Client: The site has a single tryptophan, in a strand, among many charged residues. It belongs to a Streptomyces proteinase inhibitor I42 chagasin domain-containing protein, and the binder is an antibody Fv.

Target: MGGSVGEVRVSARDSLVRVRAGDDVVVELPENPSTGYRWEITGIEGLDVTGDDHTPAPPGPAGAELVGAGGTRVLRLRAEKAGEGRLELAYRRPWEAEGENEGEYALRVTVV

Starting design: VH: QVQLVQSGAEVKKPGSSVKVSCKASGGFFLNFPISWVRQAPGQGLEWMGGILPLFDRTNYAQKFQGRVTITADESTSTAYMELSSLRSEDTAVYYCARKGGGPGGGRGLGVWGQGTMVTVSS VL: QSVLTQPPSVSGAPGQRVTISCTGGNSNIGSLKAVHWYQQLPGAAPKLLIYGKTNRASGVPDRFSGSQSGTSASLAITGLQADDEADYYCQSYDSSGKLRFFGGGTQLTVL

In silico complex, binder last:
Amino acid sequence: MGGSVGEVRVSARDSLVRVRAGDDVVVELPENPSTGYRWEITGIEGLDVTGDDHTPAPPGPAGAELVGAGGTRVLRLRAEKAGEGRLELAYRRPWEAEGENEGEYALRVTVV
Amino acid sequence: QVQLVQSGAEVKKPGSSVKVSCKASGGFFLNFPISWVRQAPGQGLEWMGGILPLFDRTNYAQKFQGRVTITADESTSTAYMELSSLRSEDTAVYYCARKGGGPGGGRGLGVWGQGTMVTVSS
Amino acid sequence: QSVLTQPPSVSGAPGQRVTISCTGGNSNIGSLKAVHWYQQLPGAAPKLLIYGKTNRASGVPDRFSGSQSGTSASLAITGLQADDEADYYCQSYDSSGKLRFFGGGTQLTVL
Repeated sequence: MGGSVGEVRVSARDSLVRVRAGDDVVVELPENPSTGYRWEITGIEGLDVTGDDHTPAPPGPAGAELVGAGGTRVLRLRAEKAGEGRLELAYRRPWEAEGENEGEYALRVTVV
Repeated sequence: QVQLVQSGAEVKKPGSSVKVSCKASGGFFLNFPISWVRQAPGQGLEWMGGILPLFDRTNYAQKFQGRVTITADESTSTAYMELSSLRSEDTAVYYCARKGGGPGGGRGLGVWGQGTMVTVSS
Repeated sequence: QSVLTQPPSVSGAPGQRVTISCTGGNSNIGSLKAVHWYQQLPGAAPKLLIYGKTNRASGVPDRFSGSQSGTSASLAITGLQADDEADYYCQSYDSSGKLRFFGGGTQLTVL
């Protein structure tokens, strides 16, 4: 039986987060899928993926896209049990191996 | 802007150990691995190992396995490299380095410390 | 043991184009992973020039370019200047992508 669901949002600047058991952790990272690069999970422990979306970039002030037409990857994770959770991501093309990454992200989640 | 500042030069005797510090400023100490790279006089760059402070996870080049210990102290945002059983061929400049920028932007070592000269002599 | 092979030296006149090769990654374990390039001026720490095969690091002029195909990577420098006289290193990864290794370095002389 889960309690009320809290939601904690994190971004590229965050490496640590504390949540309660049953909370969601929402990870937002820049992503431009038109290049073929995607954030791929390379490590996950103590967390369950509950959502996986991509939000396009909003139009620029002049109505034209000035930020490279990229968007935001939105991963939703559920922290079900107290303990330590972790997430590791690599920014790569899905068919490419380790060492081809154009980026990396790691998050430690303390679940109380 | 991320900066890496290393401890000062050291003169050591063979058989001893040296511990070099690398203090990070500008945030993100936990997020990205810090690498240690050495360069003997007139020689090339040699990667020794690295640590991801967030998980206290180390990787060492095989040549240094058993002699090098890399650690991190979150409270001071400082990484350390300790090399034991020093020999004259360990005389080198020791650098710490890490990626620049955020999660994107590749894995190239974009931020380097100033280097620490370690001289091993009798 | 992984080896990245670079020529020990290259030279060029001001205004010319030079290339520096980096060959390896076709050992018993796999192909050449993404290569990064570094410049080291005399007495200085290395400076990242090119990362992820072709991307210029911030502040690096576009007369520096990288390319990579198969087991080989190349750094090209056009419009050669006296200040380009330095050592240049390529760097890649082992099969796991977790261990780094550098090429032996290339001394560029501007004549």

Consultant: All structures and outcomes here are computed, not measured. HC and LC mark the antibody's heavy and light chains, each numbered sequentially; unmarked residues are the target's.

Client: What do HC L54→F and HC R57→K do together?

Consultant: The predicted effect is strongly negative, with no reliable pose. In the starting CDR-H2, HC L54 rests against S15, L16 and A106 to R108, while HC R57 forms a salt bridge with E88. The ring may be too bulky, or lysine may reach E88 poorly.

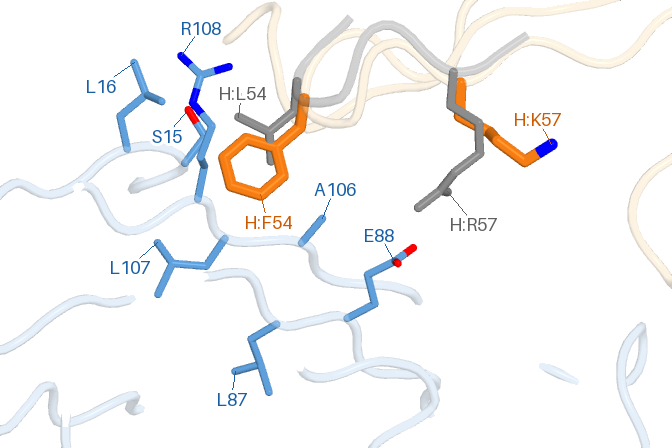
HC L54→F and HC R57→K, overlaid on the earlier pose near L16, E88 and R108, with old side chains gray, new ones orange and target residues blue. Throughout, dashed lines are the polar contacts of just the one model drawn; some don't hold up in repeat predictions, and the text doesn't count them.

Client: And LC A34→P, in CDR-L1?

Consultant: It ranks worse. Alanine only grazes G99 and E100. Proline packs against E100, but HC F32 loses contact with E104, so the stiffer loop may shift the fit.

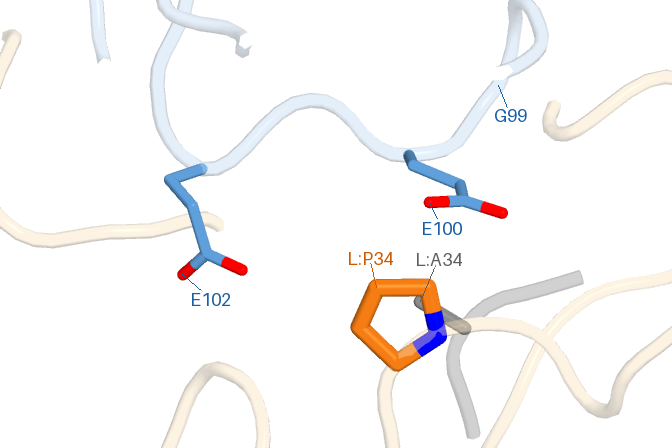
LC A34→P beside G99, E100 and E102.

Client: How about HC R107→H with LC Y93→W?

Consultant: That mutant is predicted to be very damaging, and its placement is uncertain. HC R107 in CDR-H3 forms a salt bridge with E104, which a short, mostly neutral histidine would struggle to keep. LC Y93 has no consistent target contact, though its replacement could also matter.

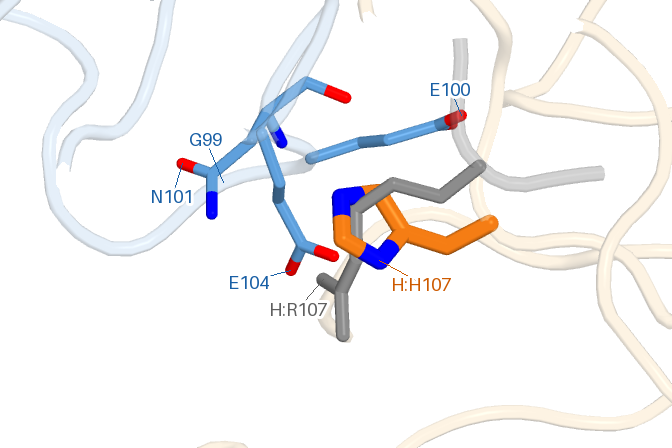
HC R107→H near E100 and E104.

Client: What of HC R57→H and HC G106→D?

Consultant: They rank far worse, without a dependable pose. Histidine probably forfeits the E88 salt bridge. HC G106 hydrogen-bonds backbone to backbone with E102, so aspartate would bring negative charge close to a glutamate.

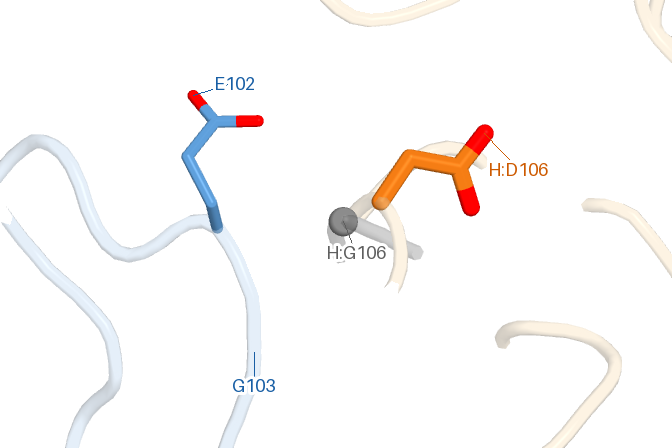
HC G106→D beside E102 and G103.

Client: And HC L54→I alone?

Consultant: The predicted effect is positive, making this the working design. Isoleucine keeps leucine's packing partners and its backbone hydrogen bond to R108, while HC F32 leaves E104. The contacts don't explain the gain.

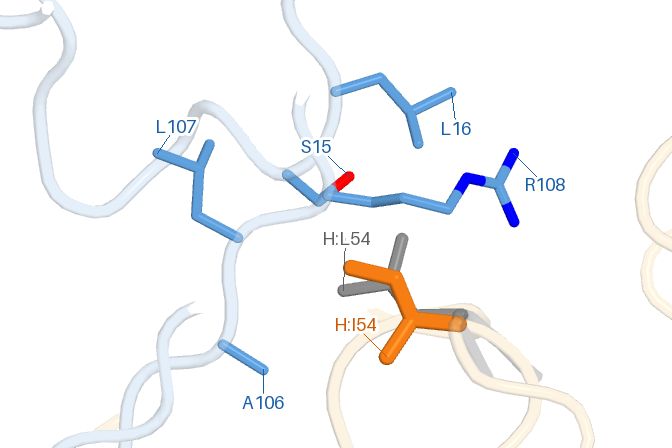
HC L54→I among S15, L16 and A106 to R108.

Client: What about HC P103→I with LC S96→G?

Consultant: The pair is superior by the score, and both carry forward. Isoleucine retains proline's backbone bond with E104 and packs against A12 and W39, plausibly covering nonpolar surface. LC G96 brushes E98, where serine had no lasting contact, and LC A34 gains a backbone bond to E100. Neither mutation can take sole credit.

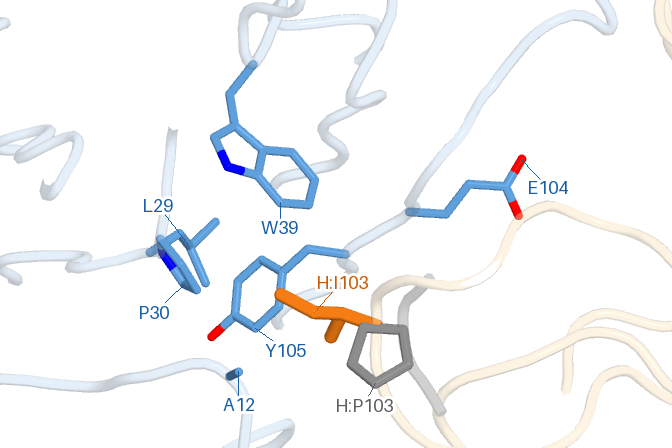
HC P103→I near A12, W39 and E104.

Client: HC I54→P with HC G106→F?

Consultant: These rank far below the working design, and no convincing pose emerges. Both positions make backbone hydrogen bonds, to R108 and E102 respectively. Proline restricts the backbone and lacks an amide hydrogen, while phenylalanine may crowd a close approach.

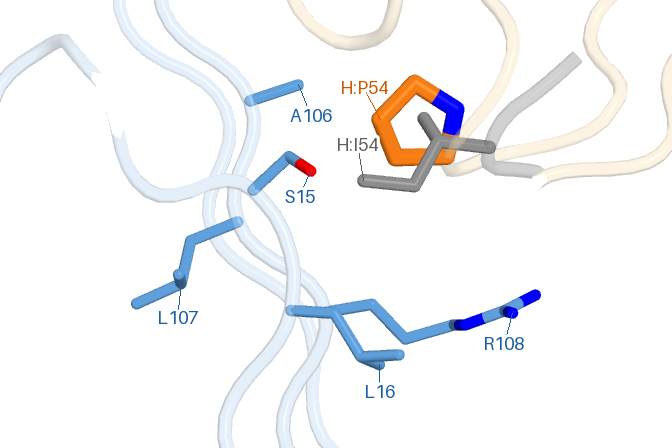
HC I54→P near S15, A106 and R108.

Client: How do HC L30→R and LC G96→R fare?

Consultant: The predicted effect is sharply negative. In CDR-H1, HC R30 keeps leucine's contact with L16 and adds packing and a hydrogen bond with S15; LC R96 still just skims E98. HC F28 gains R13, but HC F55 loses R108. Extra positive charge near the target's arginines might be unfavorable, though the cause is unclear.

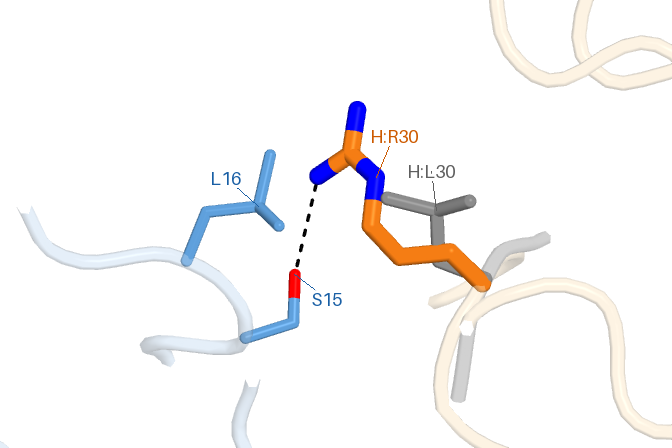
HC L30→R beside S15 and L16.

Client: And LC G96→Y by itself?

Consultant: It is predicted to be tolerated, ranking about level, and isn't kept. The faint E98 contact disappears, as does LC A34's bond to E100, while LC K33 settles against E98. This CDR-L3 position seems peripheral.

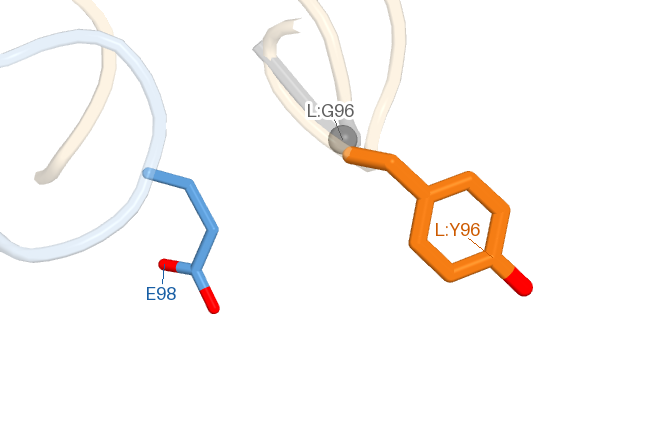
LC G96→Y near E98.

Client: What happens with HC F55→W and HC G104→I?

Consultant: The combination is predicted to be advantageous and becomes the working design. Tryptophan keeps phenylalanine's packing on R86, E88 and A106 to R108, and adds a hydrogen bond to E88, which its ring NH can donate. Where glycine hardly meets E102 and G103, isoleucine lies against P30, W39 and Y91. HC F28 and HC N31 gain contacts with R13 and A106, while HC R107's packing on E104 and LC A34's bond to E100 lapse.

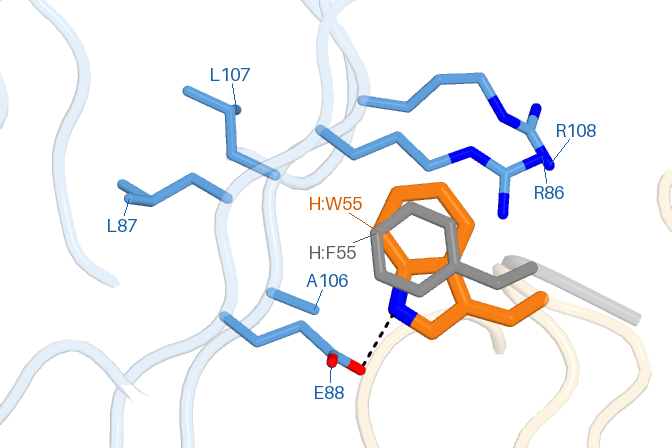
HC F55→W near R86, E88 and R108.

Client: Then HC R57→P with LC G97→S?

Consultant: By the score, that is greatly inferior. The E88 salt bridge vanishes, LC S97 lacks glycine's light touch on G99, and HC R107 loses its bond to the G99 backbone. The missing bridge is a likely cause, although HC R57 never changes alone.

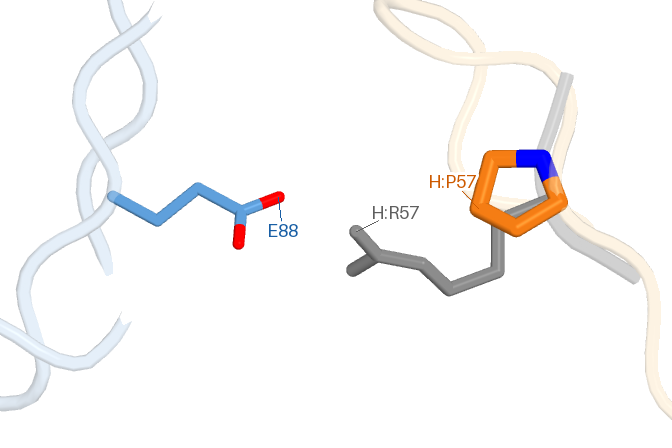
HC R57→P near E88.

Client: What about HC W55→F with HC I103→K?

Consultant: It ranks much worse. Phenylalanine keeps the packing but loses the E88 hydrogen bond. HC I103, by now against A12, L29, W39 and Y105, gives way to a lysine that scarcely reaches A12 and lacks the E104 backbone bond. HC F28 also leaves R13. Charge probably suits this nonpolar patch poorly.

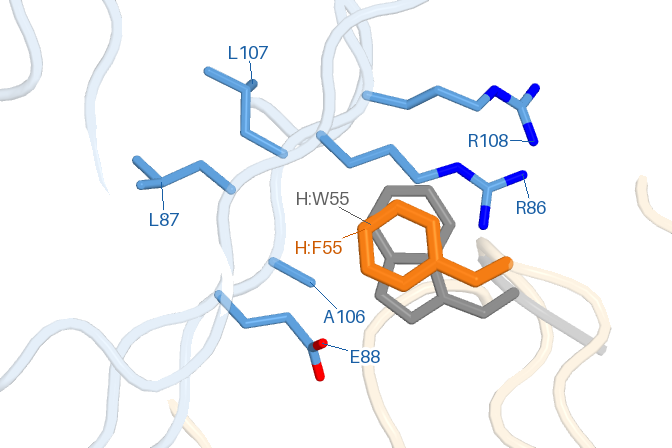
HC W55→F near E88 and A106 to R108.

Client: And HC W55→F with LC K33→N?

Consultant: The predicted effect is roughly neutral, so the working design stays. HC F55 loses the E88 bond and L107 contact, and LC N33 bonds to the backbone of G99 instead of E98. Among other shifts, LC K53 gains a salt bridge with E100 and HC I104 leaves P30. Unless the gains compensate, this points to HC I103→K as the previous mutant's main problem.

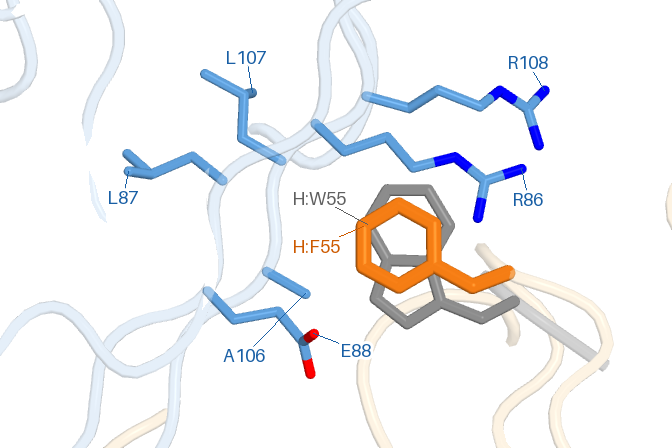
HC W55→F beside R86, E88 and L107.

Client: What does HC I104→K do?

Consultant: It is predicted to be damaging. Lysine touches P30, W39 and Y91 just as isoleucine does. Its hydrocarbon stem can pack, but its charged tip is presumably costly beside these rings.

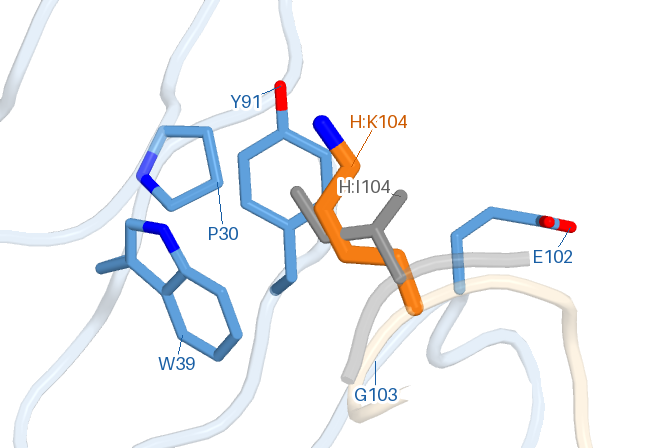
HC I104→K against P30, W39 and Y91.

Client: And HC I104→G?

Consultant: That ranks far worse. All three packing contacts go, leaving a glancing touch on E102, although LC A34 regains its bond to E100. This lone reversal suggests that isoleucine contributes substantially to the earlier paired gain.

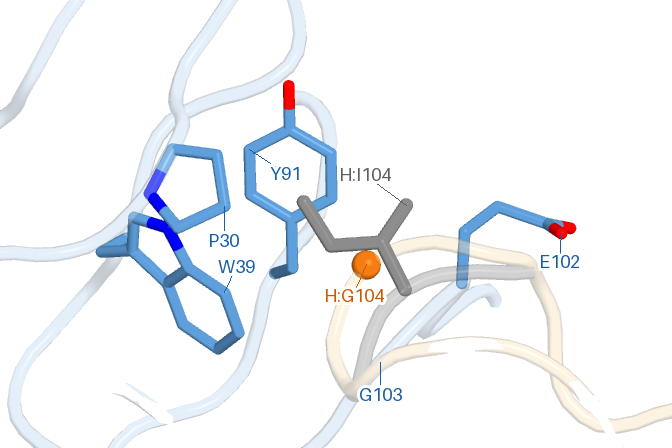
HC I104→G near P30, W39, Y91 and E102.

Client: Which design is best overall?

Consultant: The one carrying HC L54→I, HC F55→W, HC P103→I, HC G104→I and LC S96→G. It ranks far better than the start, with a confidently predicted interface.

Final design: VH: QVQLVQSGAEVKKPGSSVKVSCKASGGFFLNFPISWVRQAPGQGLEWMGGILPIWDRTNYAQKFQGRVTITADESTSTAYMELSSLRSEDTAVYYCARKGGGIIGGRGLGVWGQGTMVTVSS VL: QSVLTQPPSVSGAPGQRVTISCTGGNSNIGSLKAVHWYQQLPGAAPKLLIYGKTNRASGVPDRFSGSQSGTSASLAITGLQADDEADYYCQSYDSGGKLRFFGGGTQLTVL

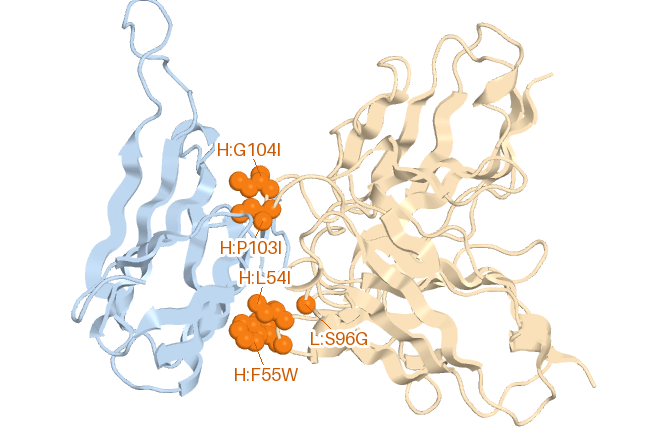
The final complex, with the target pale blue, the binder pale orange and side chains that differ from the start as orange spheres.

Client: So what does this target want?

Consultant: The predictions favor nonpolar side chains around W39, with isoleucine at HC 103 and HC 104. Along the A106 to R108 strand, they favor isoleucine at HC 54 and an aromatic at HC 55, where tryptophan's edge over phenylalanine is uncertain. On evidence from paired mutations, they favor keeping HC R57 and HC R107 opposite E88 and E104, and a slim HC G106 against the E102 backbone. The light chain appears to contribute less. They disfavor charge or a missing side chain beside W39, proline at LC 34, and probably proline in CDR-H2.